The target was HxsD, a His-Xaa-Ser system protein from Pseudomonas, and the sequence used may represent a single domain of it. The binder was a 126-residue nanobody directed at a site made up of a helix, the neighboring β-strand and part of a second helix.

Target sequence: MNWPVIMHVCEAAYPLGVVQRAAYSLADTLAIEVSVETGQVKLSIFPSQDQLTLPSARVRPLVMHHLNDFALRNHINRETAGLREVLARAALTGCGLPQ

Starting nanobody: QVQLQESGGGLVMTGGSLRLSCAVSGRTDSIYNIAWFRQAPGKEREFVSGMIWNVFFKYSADSVKDRFTISRDKTKNTVYLQMNSLKPEDTAVYYCAATSDGDSDNPPSSTSWDYWGQGTQVTVSS

Numbering is sequential along each chain, without an antibody numbering scheme. All structures were modeled, and every effect on binding should be read as a prediction drawn from them, not a measurement.

On the target, the site ran from P15 through the helix L16–A27 to the strand A31–E37, with N74 and R78 on the second helix. In the starting model, the nanobody's CDR2 and adjoining framework paired with the strand through backbone hydrogen bonds, while CDR2 side chains rested against the first helix. Each round introduced substitutions into the nanobody and was compared with the parent, the best design up to that point.

In round 1, F56W/K58D/S104A was predicted to diminish binding. The variant could not be placed on the target with confidence. In the parent, CDR2 residue F56 lay against target A31, I32 and E33, the backbone of K58 bonded to target I32 and V34, and S104 in CDR3 only grazed target G17. A larger ring or an acid near E33 may have disturbed the strand pairing, but the effects were not separated. The parent was kept.

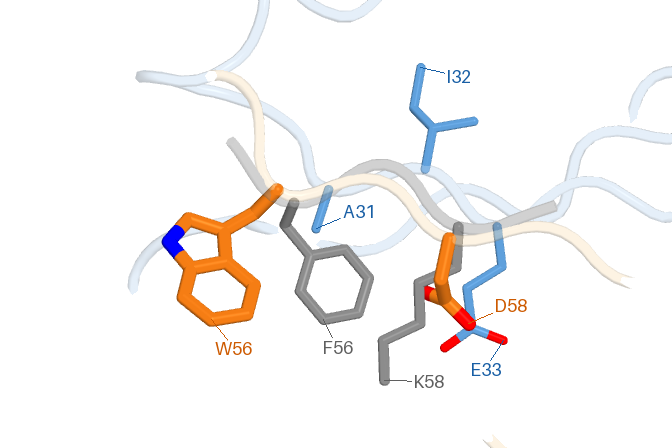
F56W and K58D overlaid on the parent pose near target A31, I32 and E33, with old side chains in gray, new ones in orange and target residues in blue. Here and below, any dashes link polar atoms that lie close in one sampled model; only those that persist from model to model count as bonds in the text.

Round 2, F56M/F57Y/Y59R, ranked far worse and gave no reliable docked model. All three CDR2 aromatics were replaced at once. F57 had occupied a largely nonpolar patch between helix and strand, formed by target L16, V19, Q20, A23, I32 and V34, and Y59 had covered L16 and V34. Arginine seemed a poor match for those aliphatic side chains, although it could not be singled out.

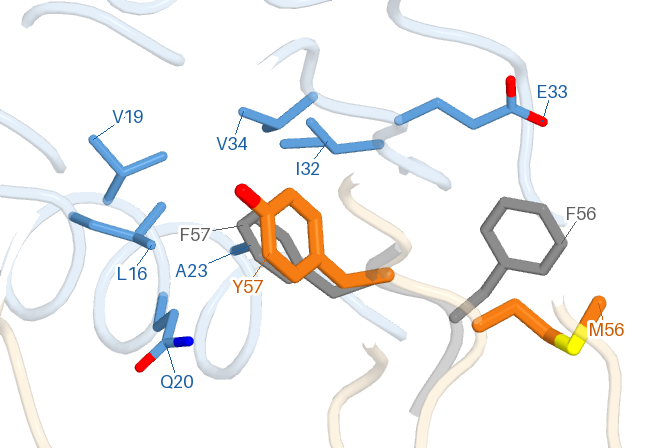
F57Y and F56M overlaid on the parent pose, with target L16, V19, Q20, A23 and I32–V34.

The calculation strongly disfavored N33I/I52F/V55G in round 3, and the position of the variant was uncertain. In the parent, CDR1 residue N33 had brushed target Q20, while I52 rested on target Q20 and Y24, and V55 on Y24 and A27. Enlarging one aliphatic side chain and removing the other plausibly spoiled the fit to the helix.

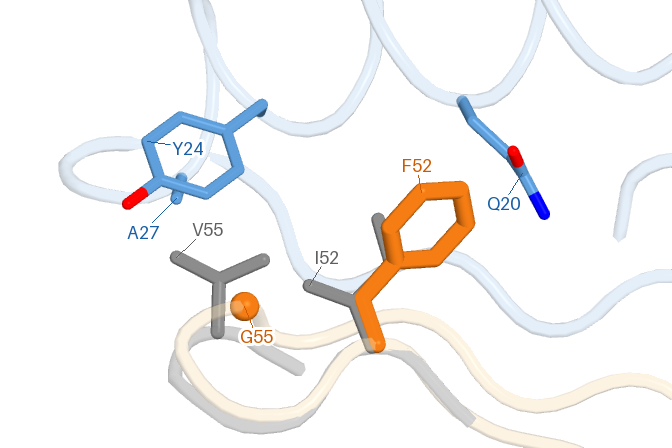
I52F and V55G overlaid on the parent pose beside target Q20, Y24 and A27.

V55W, tested alone in round 4, was predicted to bind much more weakly. No dependable complex emerged. Because nothing else changed, the loss belonged to this position, suggesting that the space beside target Y24 and A27 accommodated a compact valine but not an indole ring.

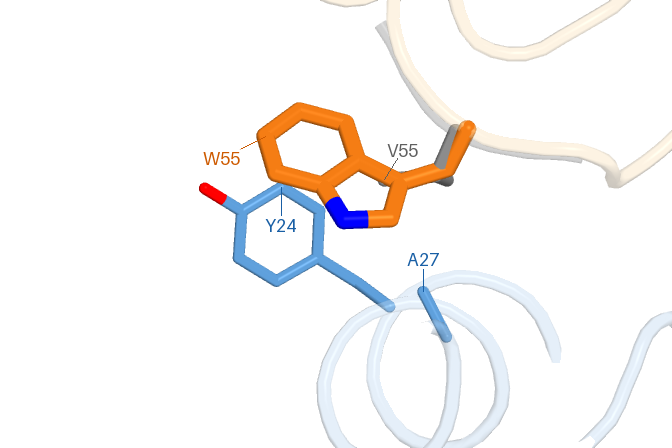
V55W beside target Y24 and A27.

In round 5, the CDR3 substitution P108T was predicted to boost binding substantially. Proline had lain against target L16, whereas threonine made only glancing contact with L16 and V36, so the contacts did not account for the gain. Releasing proline's backbone constraint may have let the loop settle more favorably. This variant became the parent.

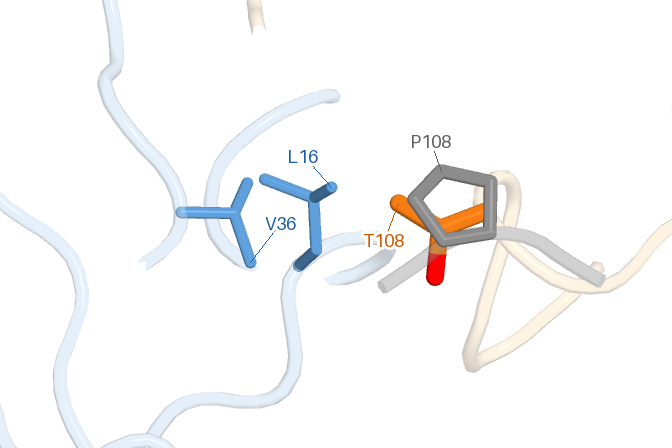
P108T with target L16 and V36.

Round 6 combined V55F/F56L/P107S and was expected to hurt considerably. The binding mode could no longer be assigned with confidence. The substitutions put an aromatic ring where valine had met target Y24 and A27, removed the ring lying over target A31–E33, and replaced a CDR3 proline that touched target L16. The result was consistent with limited room at position 55, without isolating it.

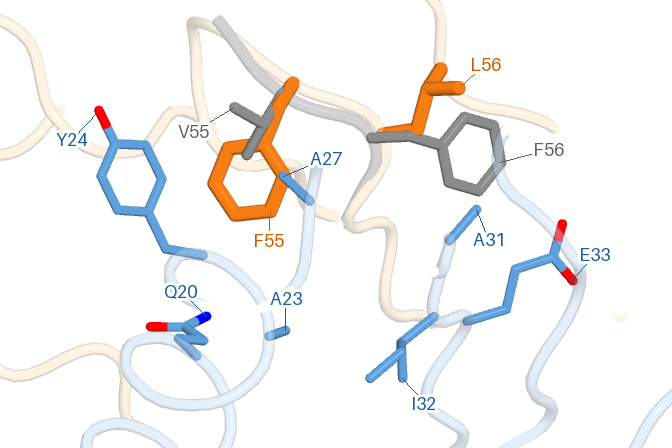
V55F and F56L with target Q20, A23, Y24, A27 and A31–E33.

I52L/V55I/D105N, in round 7, was predicted to bind more tightly. L52 kept the contacts with target Q20 and Y24, and the slightly longer I55 reached target A23 as well as Y24 and A27. In CDR3, D105 had formed a backbone hydrogen bond with target G17, a hydrogen bond to N74 and a salt bridge with R78. N105 retained the G17 and N74 bonds, exchanged the salt bridge for a hydrogen bond, and added a hydrogen bond to target R21 and contact with P15. An amide can both donate and accept hydrogen bonds, which may have suited this polar pocket, though I55 could also have supplied the gain. All three substitutions were carried forward.

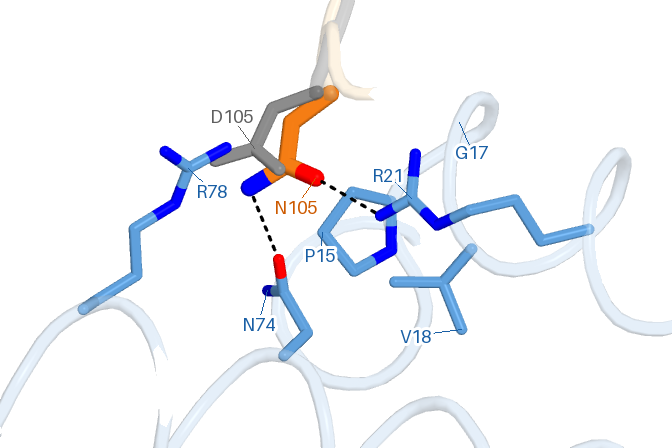
D105N among target P15, G17, V18, R21, N74 and R78.

In round 8, Y32E/I55V/F56V ranked far below the parent and lacked a credible docked arrangement. It replaced the CDR1 tyrosine lying against target Y24 with an acid, shortened the side chain that had reached target A23, and removed the ring over the strand. The combined loss of nonpolar surface was a likely cause.

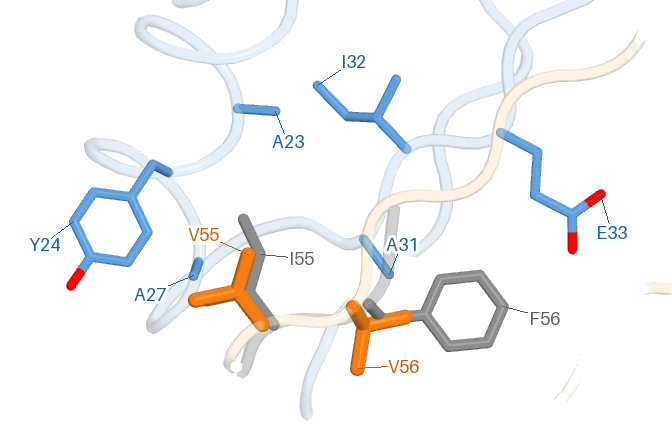
I55V and F56V with target A23, Y24, A27 and A31–E33.

The calculation favored N33D/K58L/S104R in round 9. D33 preserved the hydrogen bond that N33 made to target Q20 in the parent. L58 kept the backbone pairing with target I32 and V34 and added side-chain contact with E33. R104 retained a backbone hydrogen bond to target R21 and gained a hydrogen bond to Q20, which nanobody P107 now also touched. The new interactions thus gathered mostly around Q20, whose amide can engage several polar partners. This variant became the parent.

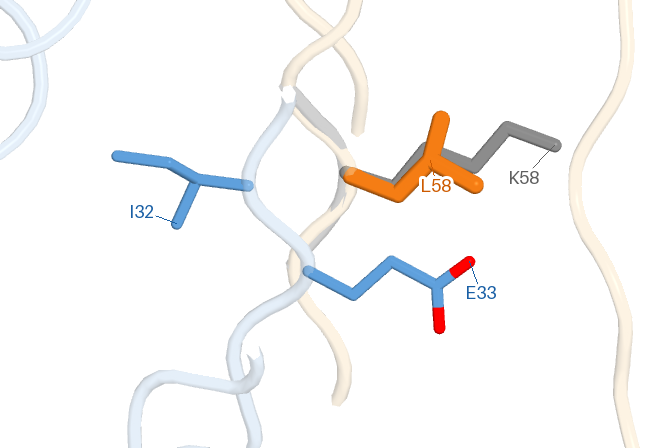
K58L beside target I32 and E33.

Round 10 tested the reversion L58K, which left predicted binding essentially unchanged. The contact with target E33 disappeared, but the backbone bonds to I32 and V34 remained. Position 58 therefore appeared to work mainly through its backbone, and the previous gain more probably came from D33, R104 or both. L58 was retained.

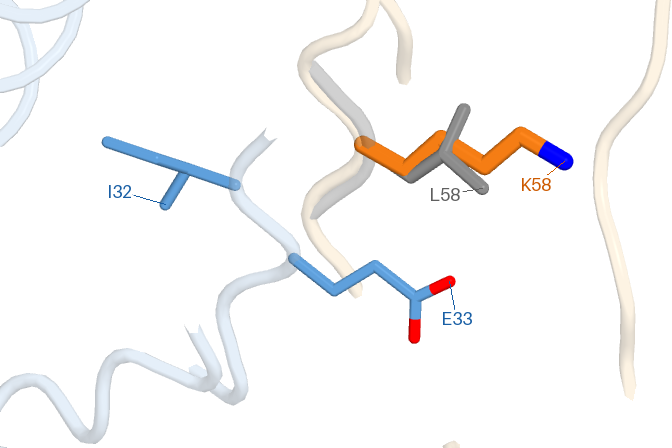
L58K beside target I32 and E33.

D103G, in round 11, ranked about level with the parent. The backbone hydrogen bond from this CDR3 position to target R78 was lost, as was the bond from nanobody N105 to R78, and glycine only skimmed target R21. Hydrogen bonding to R78 thus seemed dispensable in this setting. The substitution was not adopted.

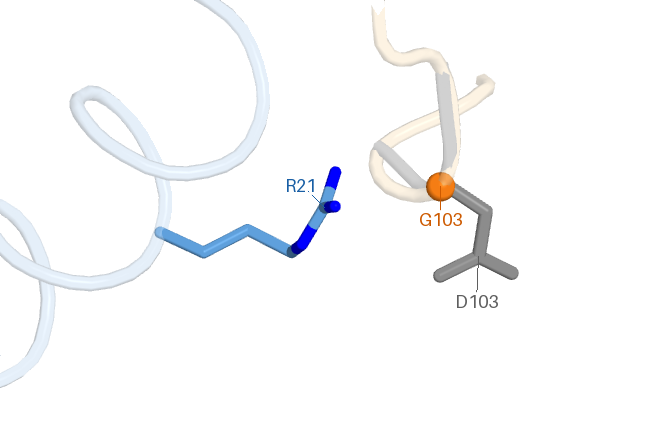
D103G near target R21.

In round 12, N54H/I55L/F57L was predicted to diminish binding sharply, and no trustworthy complex was obtained. N54 had been only marginally in contact with target Y24, whereas I55 and F57 had fitted closely against the helix. Leucine would alter the branching at position 55 and fill less of the patch between helix and strand at position 57, and either could have contributed.

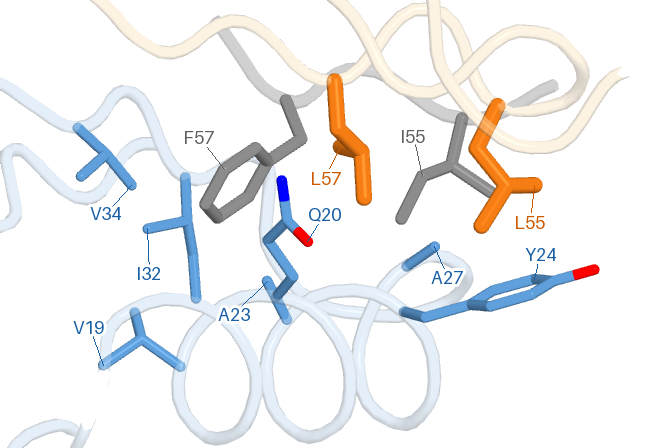
F57L and I55L with target V19, Q20, A23, Y24, A27, I32 and V34.

N54Y alone, in round 13, was expected neither to help nor to hurt. Like asparagine, tyrosine made only slight contact with target Y24. This CDR2 position apparently lay at the rim of the interface, where added bulk found little to engage, and N54 was kept.

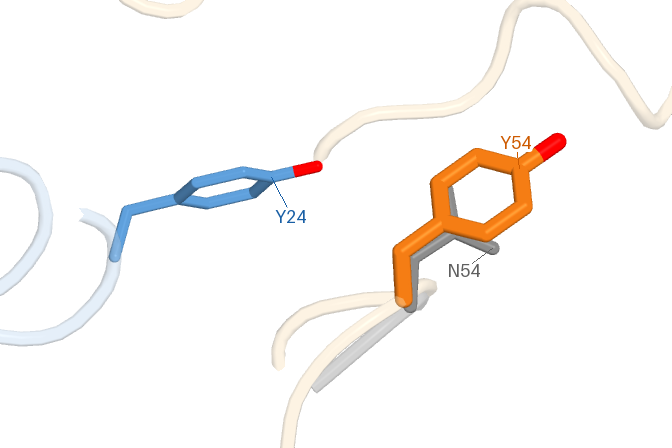
N54Y near target Y24.

Round 14, I55V/R104Y/N105L, was predicted to bind far more weakly. V55 no longer reached target A23, and Y104 lost the hydrogen bonds to target Q20 and R21, merely brushing G17 and Q20. L105 kept the backbone bond to G17 and lay against R78, but its hydrocarbon side chain could not replace the hydrogen bonds to target R21, N74 and R78. The loss of this polar network was a plausible explanation, with a possible contribution from position 55.

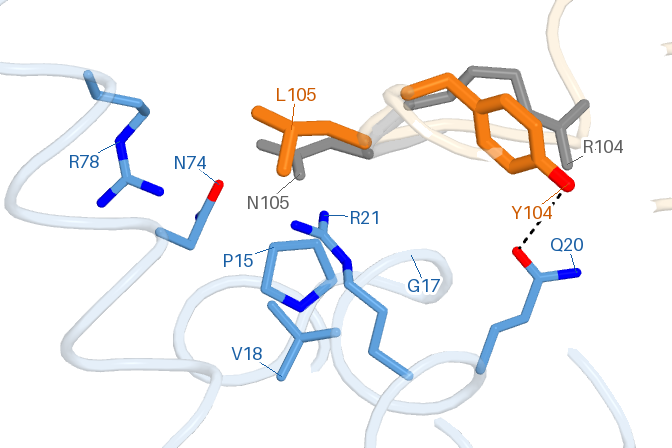
N105L and R104Y with target P15, G17, V18, Q20, R21, N74 and R78.

In round 15, F57Y made no appreciable difference to predicted binding. Tyrosine preserved the contacts with target V19, Q20, A23, I32 and V34, although both it and nanobody Y59 lost contact with target L16, and T108 with target V36. The patch appeared to accept either ring, which pointed to F56M or Y59R as the likelier cause in round 2, albeit in a different parent. F57 was retained.

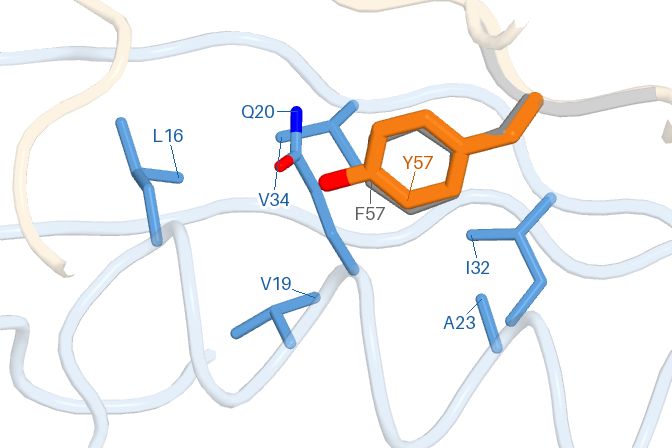
F57Y with target L16, V19, Q20, A23, I32 and V34.

Y32R/F56Y/Y59F was disfavored by the calculation in round 16. R32 gave up most of the tyrosine's contact with target Y24. Y56 still covered target A31 and E33 and formed a hydrogen bond to E33, but lost the backbone bond to I32. F59 maintained the contacts with target L16 and V34, while nanobody R104 lost its hydrogen bond to Q20. The new bond to E33 apparently did not offset these losses.

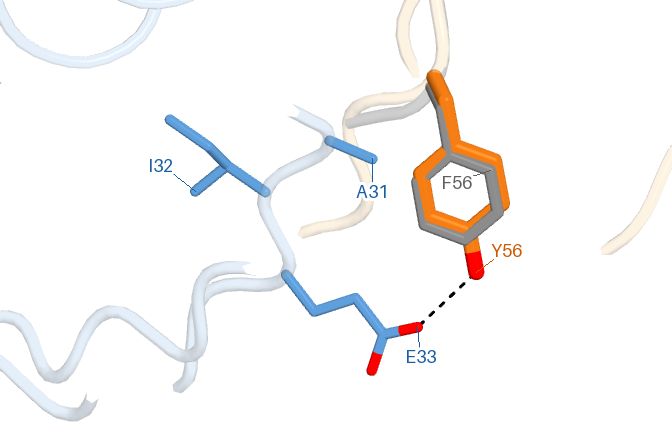
F56Y over target A31, I32 and E33.

The reversion L52I, in round 17, ranked about the same as the parent. Both isomers rested against target Q20 and Y24, so a medium-sized aliphatic side chain seemed sufficient. This suggested that the gain in round 7 arose from I55, N105 or both. L52 stayed in place.

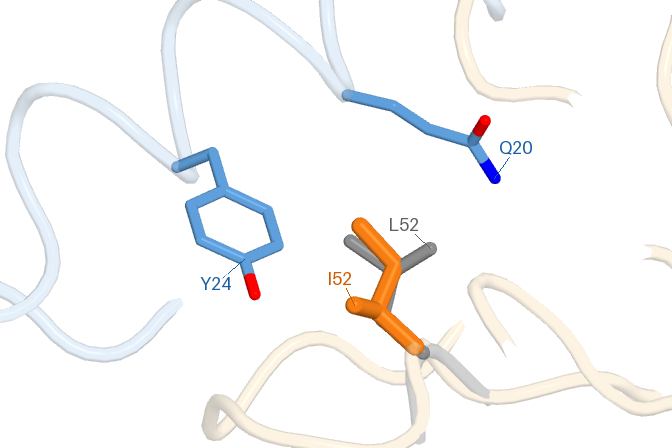
L52I against target Q20 and Y24.

In round 18, L58H/N105Y/P107S was expected to hurt binding severely, and the variant had no well-defined placement. It changed a strand-pairing residue, removed the amide bonded to target R21, N74 and R78, and replaced the proline lying against target L16 and Q20. Since position 58 had tolerated both lysine and leucine, the CDR3 substitutions were the more likely cause.

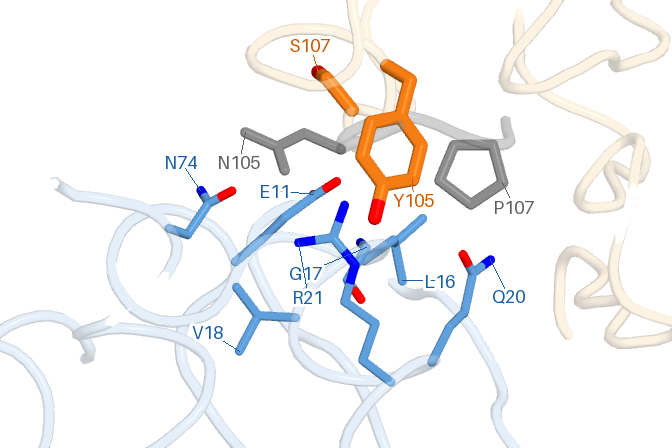
N105Y and P107S with target L16, G17, V18, Q20, R21 and N74.

Y32M/L58R/N105Y, in round 19, ranked much worse than the parent. M32 scarcely contacted target Y24. Y105 kept the backbone bond to target G17 and lay against P15 and R78, but lost the hydrogen bonds to R21, N74 and R78. The backbones of nanobody G102 and R104 also released R21. New salt bridges, from R58 to target E33 and from D103 to target R21, did not compensate. As in round 14, a bulkier residue at position 105 coincided with disruption of the CDR3 hydrogen bonds.

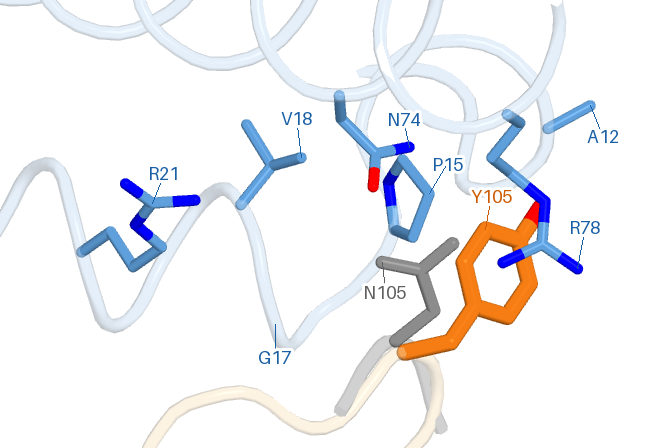
N105Y with target P15, G17, V18, R21, N74 and R78.

The best design overall was the round 9 variant, carrying N33D/I52L/V55I/K58L/S104R/D105N/P108T. It was predicted to bind far more tightly than the starting nanobody, and its interface was modeled with confidence.

Final nanobody: QVQLQESGGGLVMTGGSLRLSCAVSGRTDSIYDIAWFRQAPGKEREFVSGMLWNIFFLYSADSVKDRFTISRDKTKNTVYLQMNSLKPEDTAVYYCAATSDGDRNNPTSSTSWDYWGQGTQVTVSS

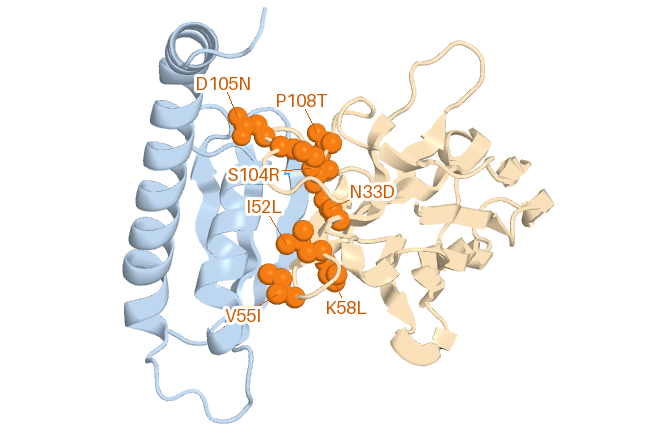
The final complex, with the target in pale blue, the nanobody in pale orange and side chains that differ from the start as orange spheres.

Taken together, the predictions favored a binder that paired its backbone with target I32, V34 and V36, here through positions 56, 58, 60 and 62, and covered the adjacent helix with closely fitted nonpolar side chains. These were phenylalanine or tyrosine at 57 between helix and strand, isoleucine at 55 against target A23, Y24 and A27, and leucine or isoleucine at 52. Aromatics at 32, 56 and 59 were retained, although substitutions there were tested only in combination. Around target Q20, R21 and N74, the favored designs offered hydrogen-bonding groups, namely D33, R104 and the compact amide of N105. Threonine was strongly preferred to proline at 108, while positions 54, 58 and 103 tolerated the single substitutions tried. The predictions argued against tryptophan at 55 and, less directly, against bulky residues at 105, stripping the CDR2 aromatics, or relying on new salt bridges to replace close packing and the CDR3 hydrogen bonds.